# Reshaping a nanobody's interface with a bacterial A/B barrel protein

The starting design was a 124-residue nanobody modelled against a bacterial stress-response A/B barrel domain-containing protein.

Target sequence: MAKRIILYNLAEHMTDEAFKEYVTSEKGPLINRLPGVKKYELVKITGAMGGKSPYNYAGIVHLSNAEEFDQKATKTKEYQDFLKKFMPMAKDMIMLSGEEIF

Starting nanobody: QVQLVESGGGLVQAGGSLRLSCAASGFTFGTHLTAWFRRAPGKEREFVAAIFPERDDTFYTDSVKGRFTISRDHAKNTVSLQMNSLRPEDTAVYYCAAFRLGYGGPGGDPPLYWGQGTRVTVSA

Co-folded model of the target and the binder:
């Protein structure tokens, strides 16, 4: 099962509280209903071994159908409107693609 | 193989204009969201503007709306940022970035590429 993992920090104008409200009310439900998405998880990173984590957030998208997500979900107006809203809220973003092995 | 190269930075007086260009090699802008980010002295990199790969739809951070325009030249495989009515607070190193929207296939290509940046200085 394919995974998409996004590590990031919040932009200077965003607080943790405002972002949590946005995710709970808008981003989370939106991503969970996109074609090919099984589940969306958001983790606030609270620490790292040996020091401070360079990233405070990890988003994990579990894809039931990666082709459907790539060919349908990413091209919807709903997904593109989400990006227009989310991109200004985030910085230091790293996007990873992976697959479930256990 | 994939490279993004920014150009067009320089010194300009407040109220002036500059046009930045981002040239891509090793891929075409067909599947990537192309964006400009900037880093001001002593600050972290922030989003400026982006253009979608298919319809050339665009979006901007609030502080540059109405002053900056992102555009794409399909023939030259470049993305440009026209910066008008420049202010001293626009002083930064500007970076071009490309974000792959689709699922990454075998081959290990990163979902995100950065250029090395071009410096813009706006004097009072």
């Amino acid at each position: 099962m394919a995974k998409r993992i996004i590590l990031y920090n919040l932009a200077e104008h965003m607080t943790d509280e405002a972002f949590k409200e946005y995710v709970t009310s808008e981003k989370g439900p939106l991503i969970n209903r996109l074609p090919g998405v099984k589940k969306y998880e958001l983790v606030k990173i609270t620490g790292a071994m040996g020091g401070k984590s360079p990233y405070n957030y990890a988003g994990i998208v579990h894809l039931s159908n990666a082709e459907e997500f790539d060919q349908k979900a990413t091209k919807t107006k709903e997904y593109q409107d989400f990006l227009k809203k989310f991109m200004p809220m985030a910085k230091d973003m790293i996007m990873l693609s992976g697959e479930e092995i256990f | 193989q994939v490279q993004l190269v920014e150009s067009g930075g320089g010194l300009v007086q407040a109220g002036g204009s500059l046009r930045l260009s981002c040239a891509a090699s090793g891929f075409t802008f067909g599947t990537h969201l192309t964006a400009w980010f900037r880093r001001a002295p002593g600050k972290e990199r922030e989003f400026v503007a982006a253009i979608f790969p298919e319809r050339d739809d665009t979006f901007y951070t609030d502080s540059v709306k109405g002053r900056f325009t992102i555009s794409r030249d399909h023939a030259k495989n470049t993305v440009s940022l026209q910066m008008n009515s420049l202010r001293p607070e626009d002083t930064a190193v500007y970076y071009c970035a490309a974000f792959r929207l689709g699922y990454g296939g075998p081959g290990g290509d990163p979902p995100l590429y950065w250029g090395q940046g071009t410096r813009v200085t706006v004097s009072a």

All structures and binding changes here were computed by a predictive model, not measured. Residues are numbered sequentially along each chain, without an antibody numbering scheme.

The nanobody's CDR2 lay against a helical face, with F52 on target Q80, L83 and K84, and F59 on target L83, K84 and M87. Around them, binder E54 and D57 formed salt bridges to target K75 and K84, respectively. In CDR3, F99 rested on target M87 and M95, while Y103 met target R4 and D70. Framework residues F37, E44 and F47 also took part. Each variant was made from the best design so far, called the parent.

## CDR2, the helical face and neighbouring contacts

With T58W in place, the target was predicted to be engaged about as well as by the parent. Threonine and tryptophan both only grazed target K84, so the extra bulk apparently found little use at this CDR2 position. The parent was kept.

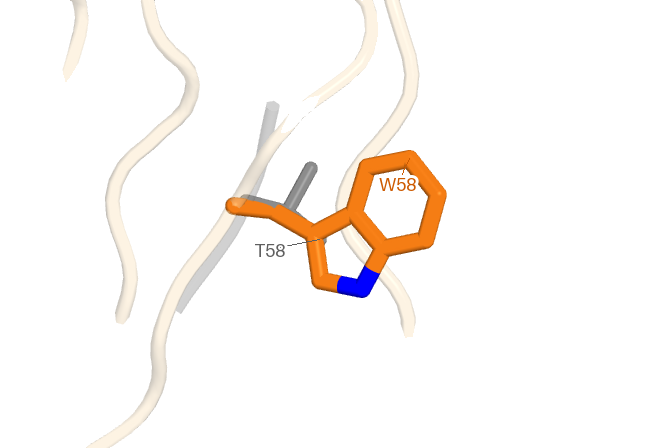
T58W, with the old side chain gray and the new one orange; target residues, blue in other close-ups, are too distant to appear. Dashes in these pictures mark polar contacts in a single prediction; the text goes by what most predictions agree on, which may be fewer bonds.

For F52L+R55T, predicted binding deteriorated versus the parent. Binder F52 had covered target Q80, L83 and K84, and R55 had hydrogen-bonded to Q80. The variant could not be placed reliably. Shorter side chains may have weakened either contact.

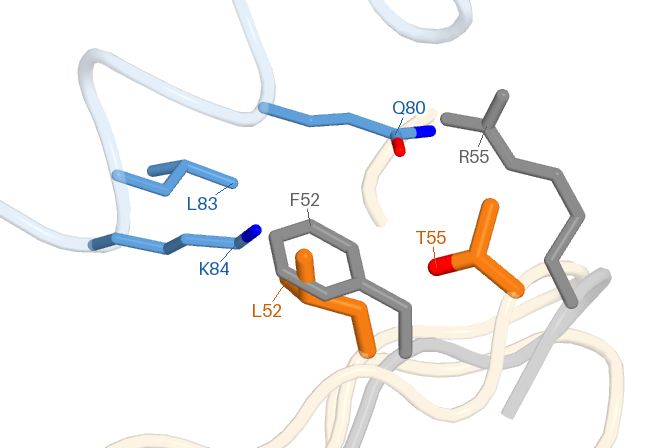
F52L+R55T beside target Q80, L83 and K84.

Relative to the parent, D57Q was predicted to bind far worse. Glutamine is longer than aspartate and lacks the charge that had paired with target K84. No dependable pose emerged, but this single replacement suggested that the salt bridge was an important anchor.

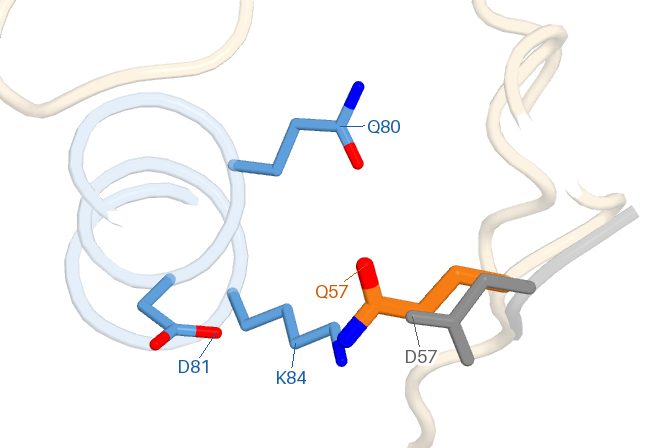
D57Q laid onto the parent's pose, near target Q80, D81 and K84.

The computed affinity of T58S+F59H+L101S fell far below the parent's, and its pose was uncertain. Binder T58 and CDR3's L101 had only brushed the target, whereas F59 had pressed against target L83, K84 and M87. A polar histidine may suit that largely nonpolar patch poorly, though its effect was not isolated.

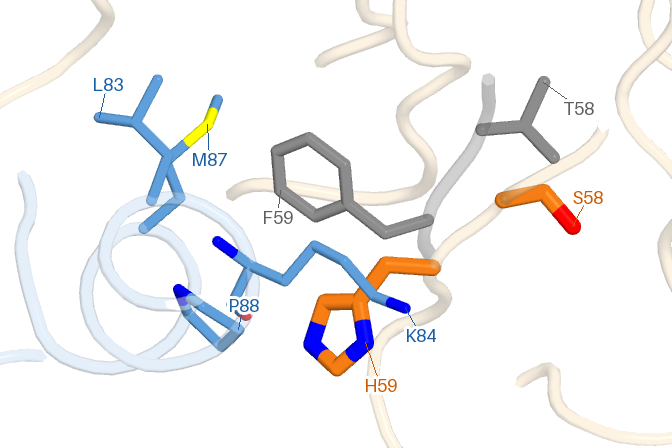
F59H and T58S with target L83, K84, M87 and P88.

For E54Q+F59E, the predicted change in binding was a large decrease. One replacement removed the charge facing target K75, and the other put a carboxylate where a ring had covered target L83 and M87. Burying charge is usually costly, but without a settled pose either change could have been responsible.

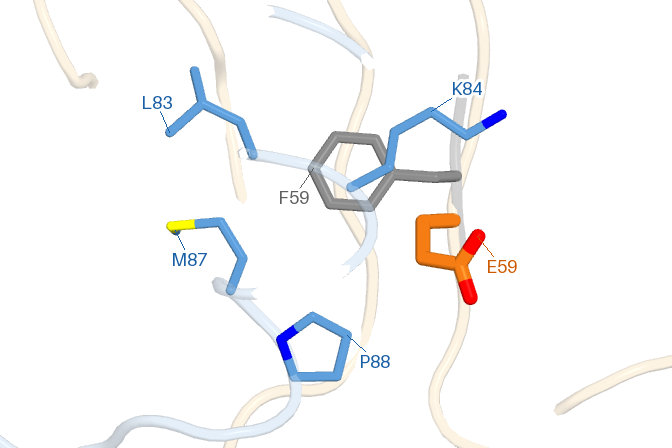
F59E with target L83, K84, M87 and P88.

With F59W+L112V in place, modelled engagement was far poorer than the parent's, with no clear pose. L112, in CDR3, had only skimmed target M93. Tryptophan kept position 59 aromatic but may have been too large for the site beside target L83, K84 and M87.

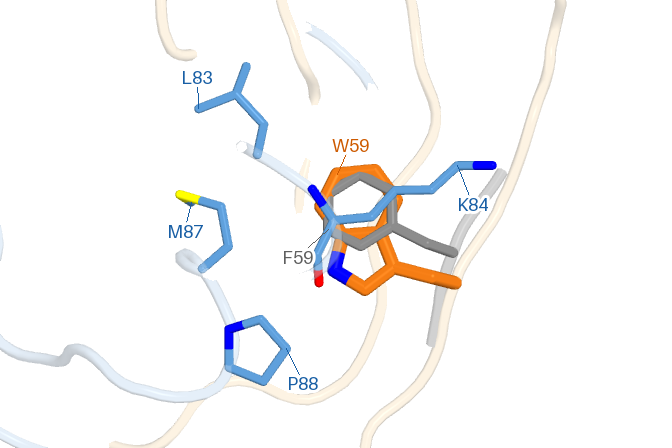
F59W beside target L83, K84, M87 and P88.

For F52Y+G102Y, predicted binding deteriorated sharply, and the pose was unresolved. A hydroxyl was added to the ring lying on target Q80, L83 and K84, while a bulky ring replaced a CDR3 glycine near target R4 and D70. Either a buried hydroxyl or a crowded loop could explain the loss.

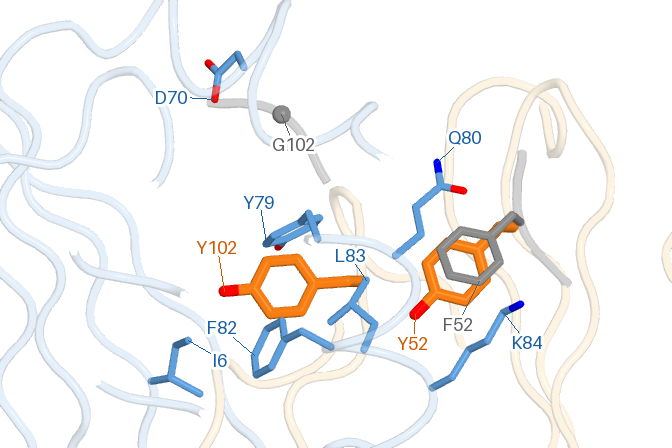
F52Y+G102Y laid onto the parent's pose, with target residues including D70, Q80, L83 and K84.

## Around the target's methionines

Relative to the parent, L33V was expected to bind worse. This CDR1 leucine had made only glancing contact with target M87, and the variant had no trustworthy pose, so the contacts did not explain the decline.

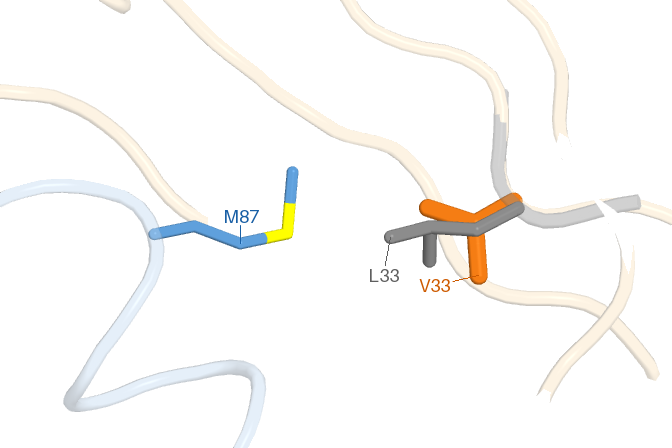
L33V near target M87.

The predicted affinity of F99L declined from the parent's. In CDR3, phenylalanine had spanned target M87 and M95, whereas leucine reached only M95. Methionines pack well against aromatic rings, and the smaller side chain apparently could not serve both.

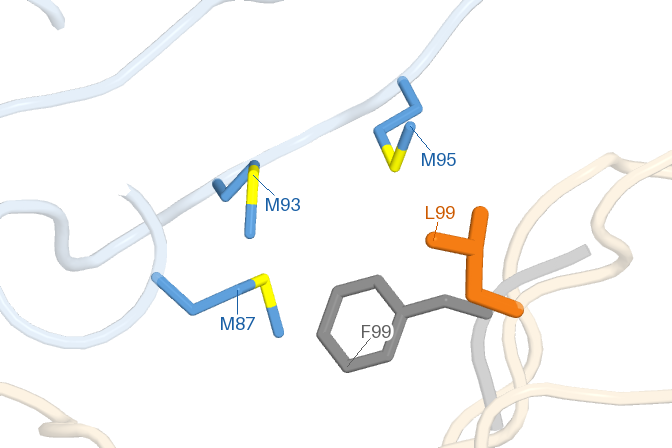
F99L among target M87, M93 and M95.

For E54W+Y103R+P111M, computed binding decreased, and no reliable pose was found. The replacements removed the charge paired with target K75, exchanged the ring on target R4 and D70 for arginine, and altered the proline against target M95. Repulsion from R4 was one of several possible causes.

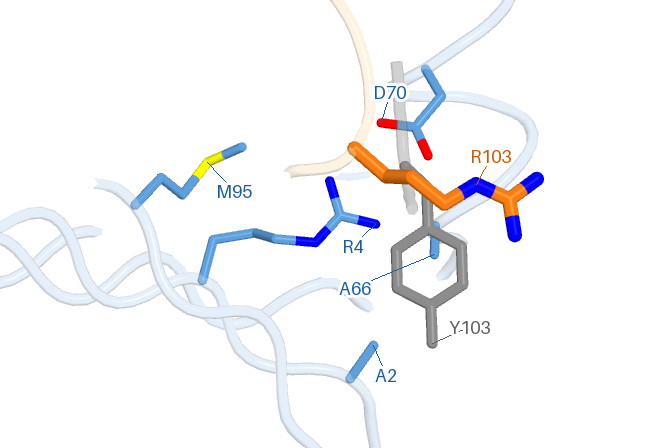
Y103R with nearby target residues, including R4, D70 and M95.

With F59W alone in place, the target was predicted to be engaged far worse than by the parent. The pose was again uncertain, but tryptophan was enough for a large loss without L112V. The patch of target L83, K84 and M87 seemed to need phenylalanine's particular size and shape.

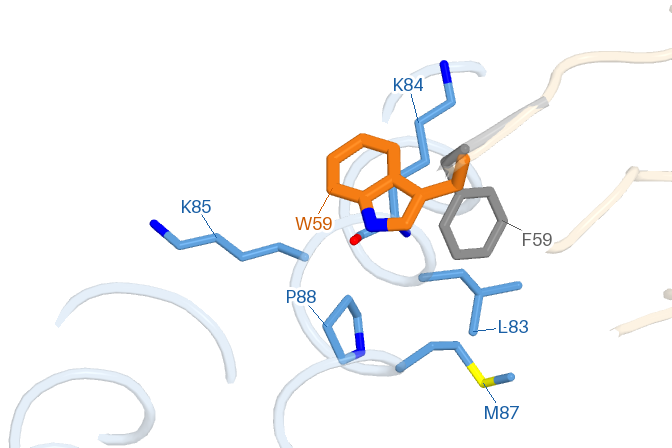
F59W laid onto the parent's pose, beside target L83, K84, K85, M87 and P88.

## The helical rim near Q80 and T74

For R55N, predicted binding improved, and this variant became the parent. Both arginine and asparagine hydrogen-bonded to target Q80, so that contact alone did not explain the gain. A short, neutral amide may have made the bond with less loss of flexibility and less positive charge near the target's lysines.

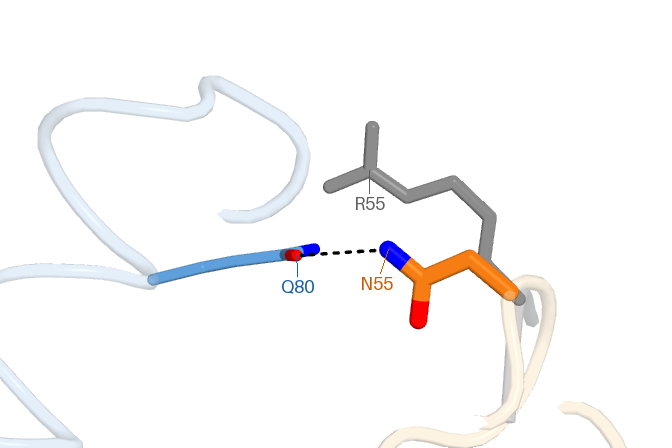
R55N beside target Q80.

Relative to this new parent, L101H was predicted to bind worse. The CDR3 leucine had by now settled against target T74 and Y79, whereas histidine met target D70 in a shifted pose. Other CDR3 contacts formed, but framework packing on target M93 and K91 disappeared. A nonpolar side chain seemed to hold the loop more suitably.

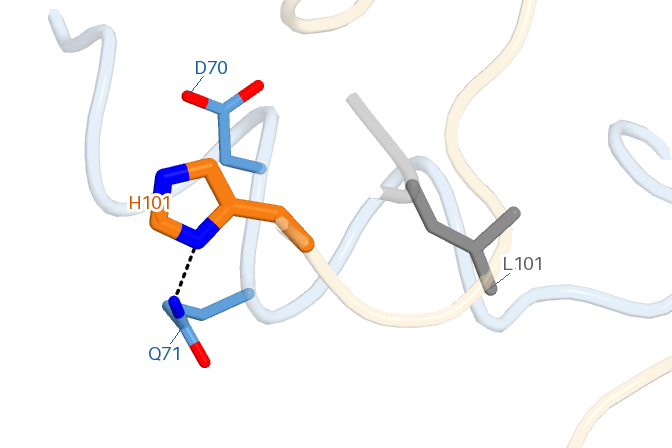
L101H near target D70 and Q71, with the old binder laid onto the new pose.

The computed affinity of F52M+G104L dropped below the parent's. Methionine still covered target Q80, L83 and K84, and leucine only brushed target R4. Nearby, binder Y103 gained a backbone hydrogen bond to target D70 but left I6, and binder G102 lost its bond to target Y79. The cost may have come from rearranging CDR3, losing the ring, or both.

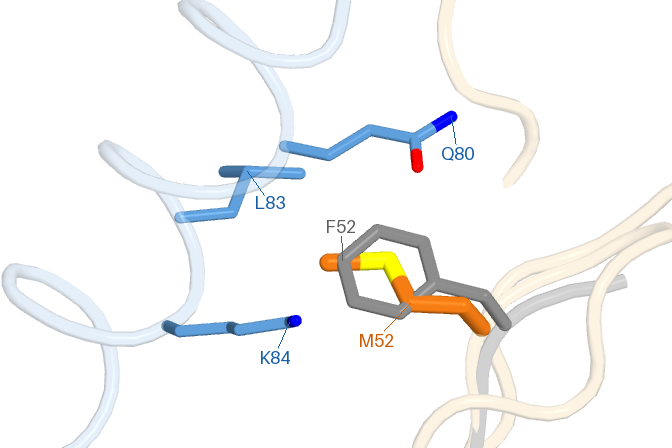
F52M against target Q80, L83 and K84.

## CDR3 and the target's strands

For Y103W+P106K, predicted binding increased, and both replacements were carried forward. Tyrosine had lain on target R4, I6 and M95, with a backbone hydrogen bond to S97. Tryptophan covered I6, L83 and M95, a more hydrophobic set that plausibly suited its larger ring. Position 106 made no lasting contact before or after, though an indirect contribution remained possible. Framework E44 and R45 gained hydrogen bonds to target N9 and D92, respectively, while bonds to target Q80 and Y79 were lost.

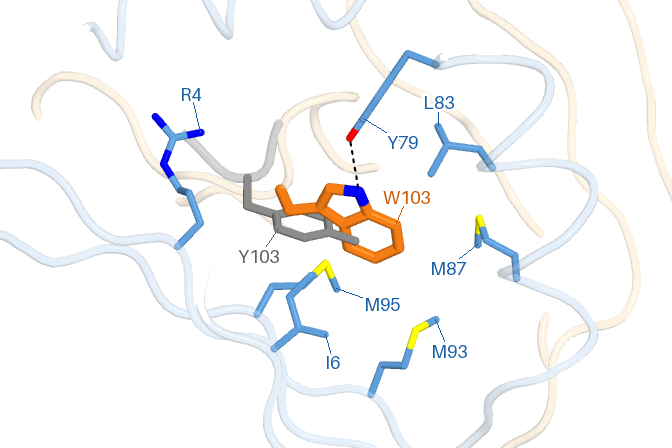
Y103W among target residues including R4, I6, L83 and M95.

With F59Y+G104Q+K106H in place, modelled engagement was far worse than the parent's. The pose shifted, and binder residue 59 left target L83, K84 and M87 to hydrogen-bond with Q80. Binder Q104 only grazed target D70, and H106 made no steady contact. The tyrosine hydroxyl may have favored a polar partner at the expense of packing, though the three replacements were not separated.

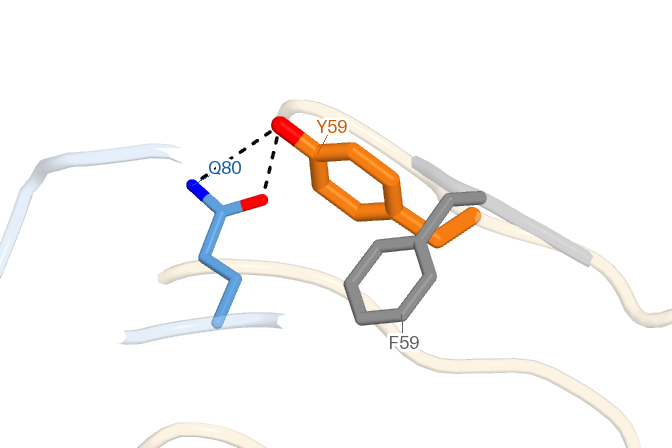
F59Y near target Q80, with the old binder laid onto the new pose.

For G102W+L112Y, predicted binding deteriorated greatly. Binder residue 102 traded a backbone hydrogen bond to target R4 for packing on D70, while residue 112 left target M95 and scarcely reached M93. Framework contacts with target N9 and M93 also vanished. As with G102Y, a large ring may have disturbed a turn suited to glycine.

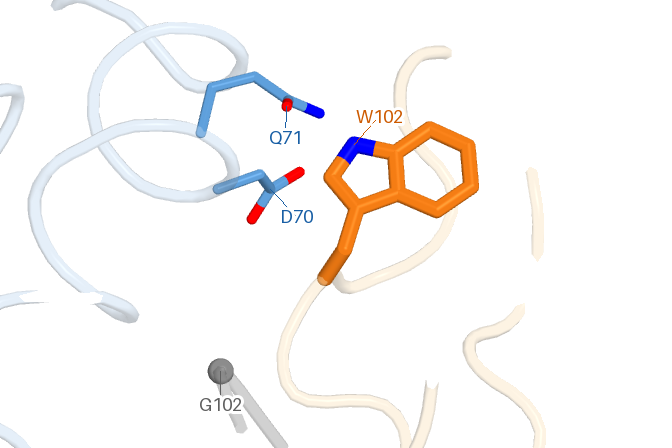
G102W near target D70 and Q71, with the old binder laid onto the new pose.

Relative to the parent, F29L+D109E+L112F was predicted to bind better, and it became the parent. Positions 29, in CDR1, and 109, in CDR3, had no steady target contact in either form. Phenylalanine kept leucine's packing on target M95, perhaps offering a broader face without tyrosine's hydroxyl, but it could not be credited alone. Binder N55 regained its hydrogen bond to target Q80, and W103 gained a backbone bond to target S97 while leaving L83.

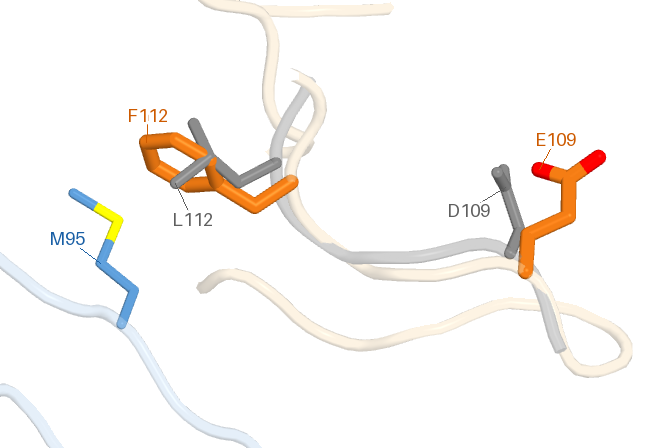
L112F and D109E with target M95.

For G104T+P110R, the computed change in binding was a large decrease. Threonine made a backbone hydrogen bond to target S97, which glycine had only brushed, and position 110 still lacked steady contact. However, framework E44 and R45 lost their bonds to target N9 and D92. Local gains apparently failed to offset losses elsewhere.

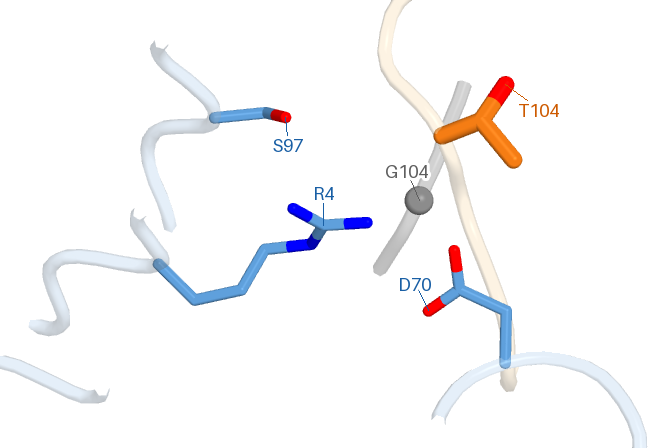
G104T with target R4, D70 and S97.

## The interface as a whole

The best design combined F29L+R55N+Y103W+P106K+D109E+L112F. It was predicted to bind far better than the starting nanobody, with a confidently modelled interface.

Final nanobody: QVQLVESGGGLVQAGGSLRLSCAASGFTLGTHLTAWFRRAPGKEREFVAAIFPENDDTFYTDSVKGRFTISRDHAKNTVSLQMNSLRPEDTAVYYCAAFRLGWGGKGGEPPFYWGQGTRVTVSA

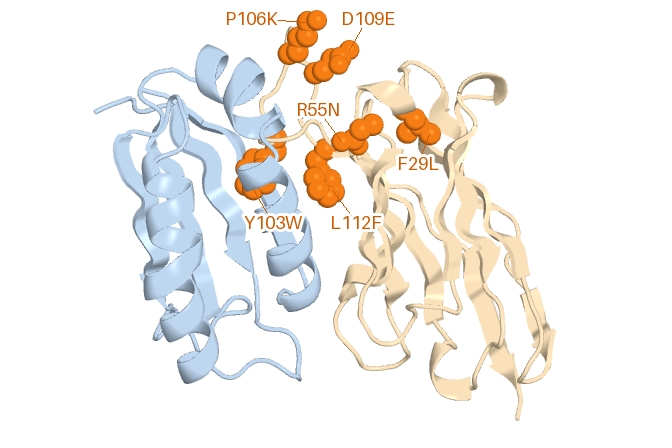
The final complex, with the target pale blue, the binder pale orange and side chains that differ from the start as orange spheres.

On the helical face, the predictions favored phenylalanines at binder positions 52 and 59 over target L83 and K84, aspartate at 57 to pair with K84, and a small amide at 55 for target Q80. Toward the strands they favored aromatic packing around target M95, with F99 also reaching M87, W103 reaching R4 and I6, and F112 alongside. Leucine was preferred to histidine at 101. The framework completed the interface, with F37 on target M93, F47 on target M87 and P88, and E44 and R45 bonding to target N9, K91 and D92.

The predictions disfavored neutralizing binder D57, shrinking L33 or F99, and making position 59 larger or more polar. Every variant that replaced G102 or G104 also lost ground, although each carried other replacements. New CDR3 contacts tended to be a poor trade when framework contacts were lost with them.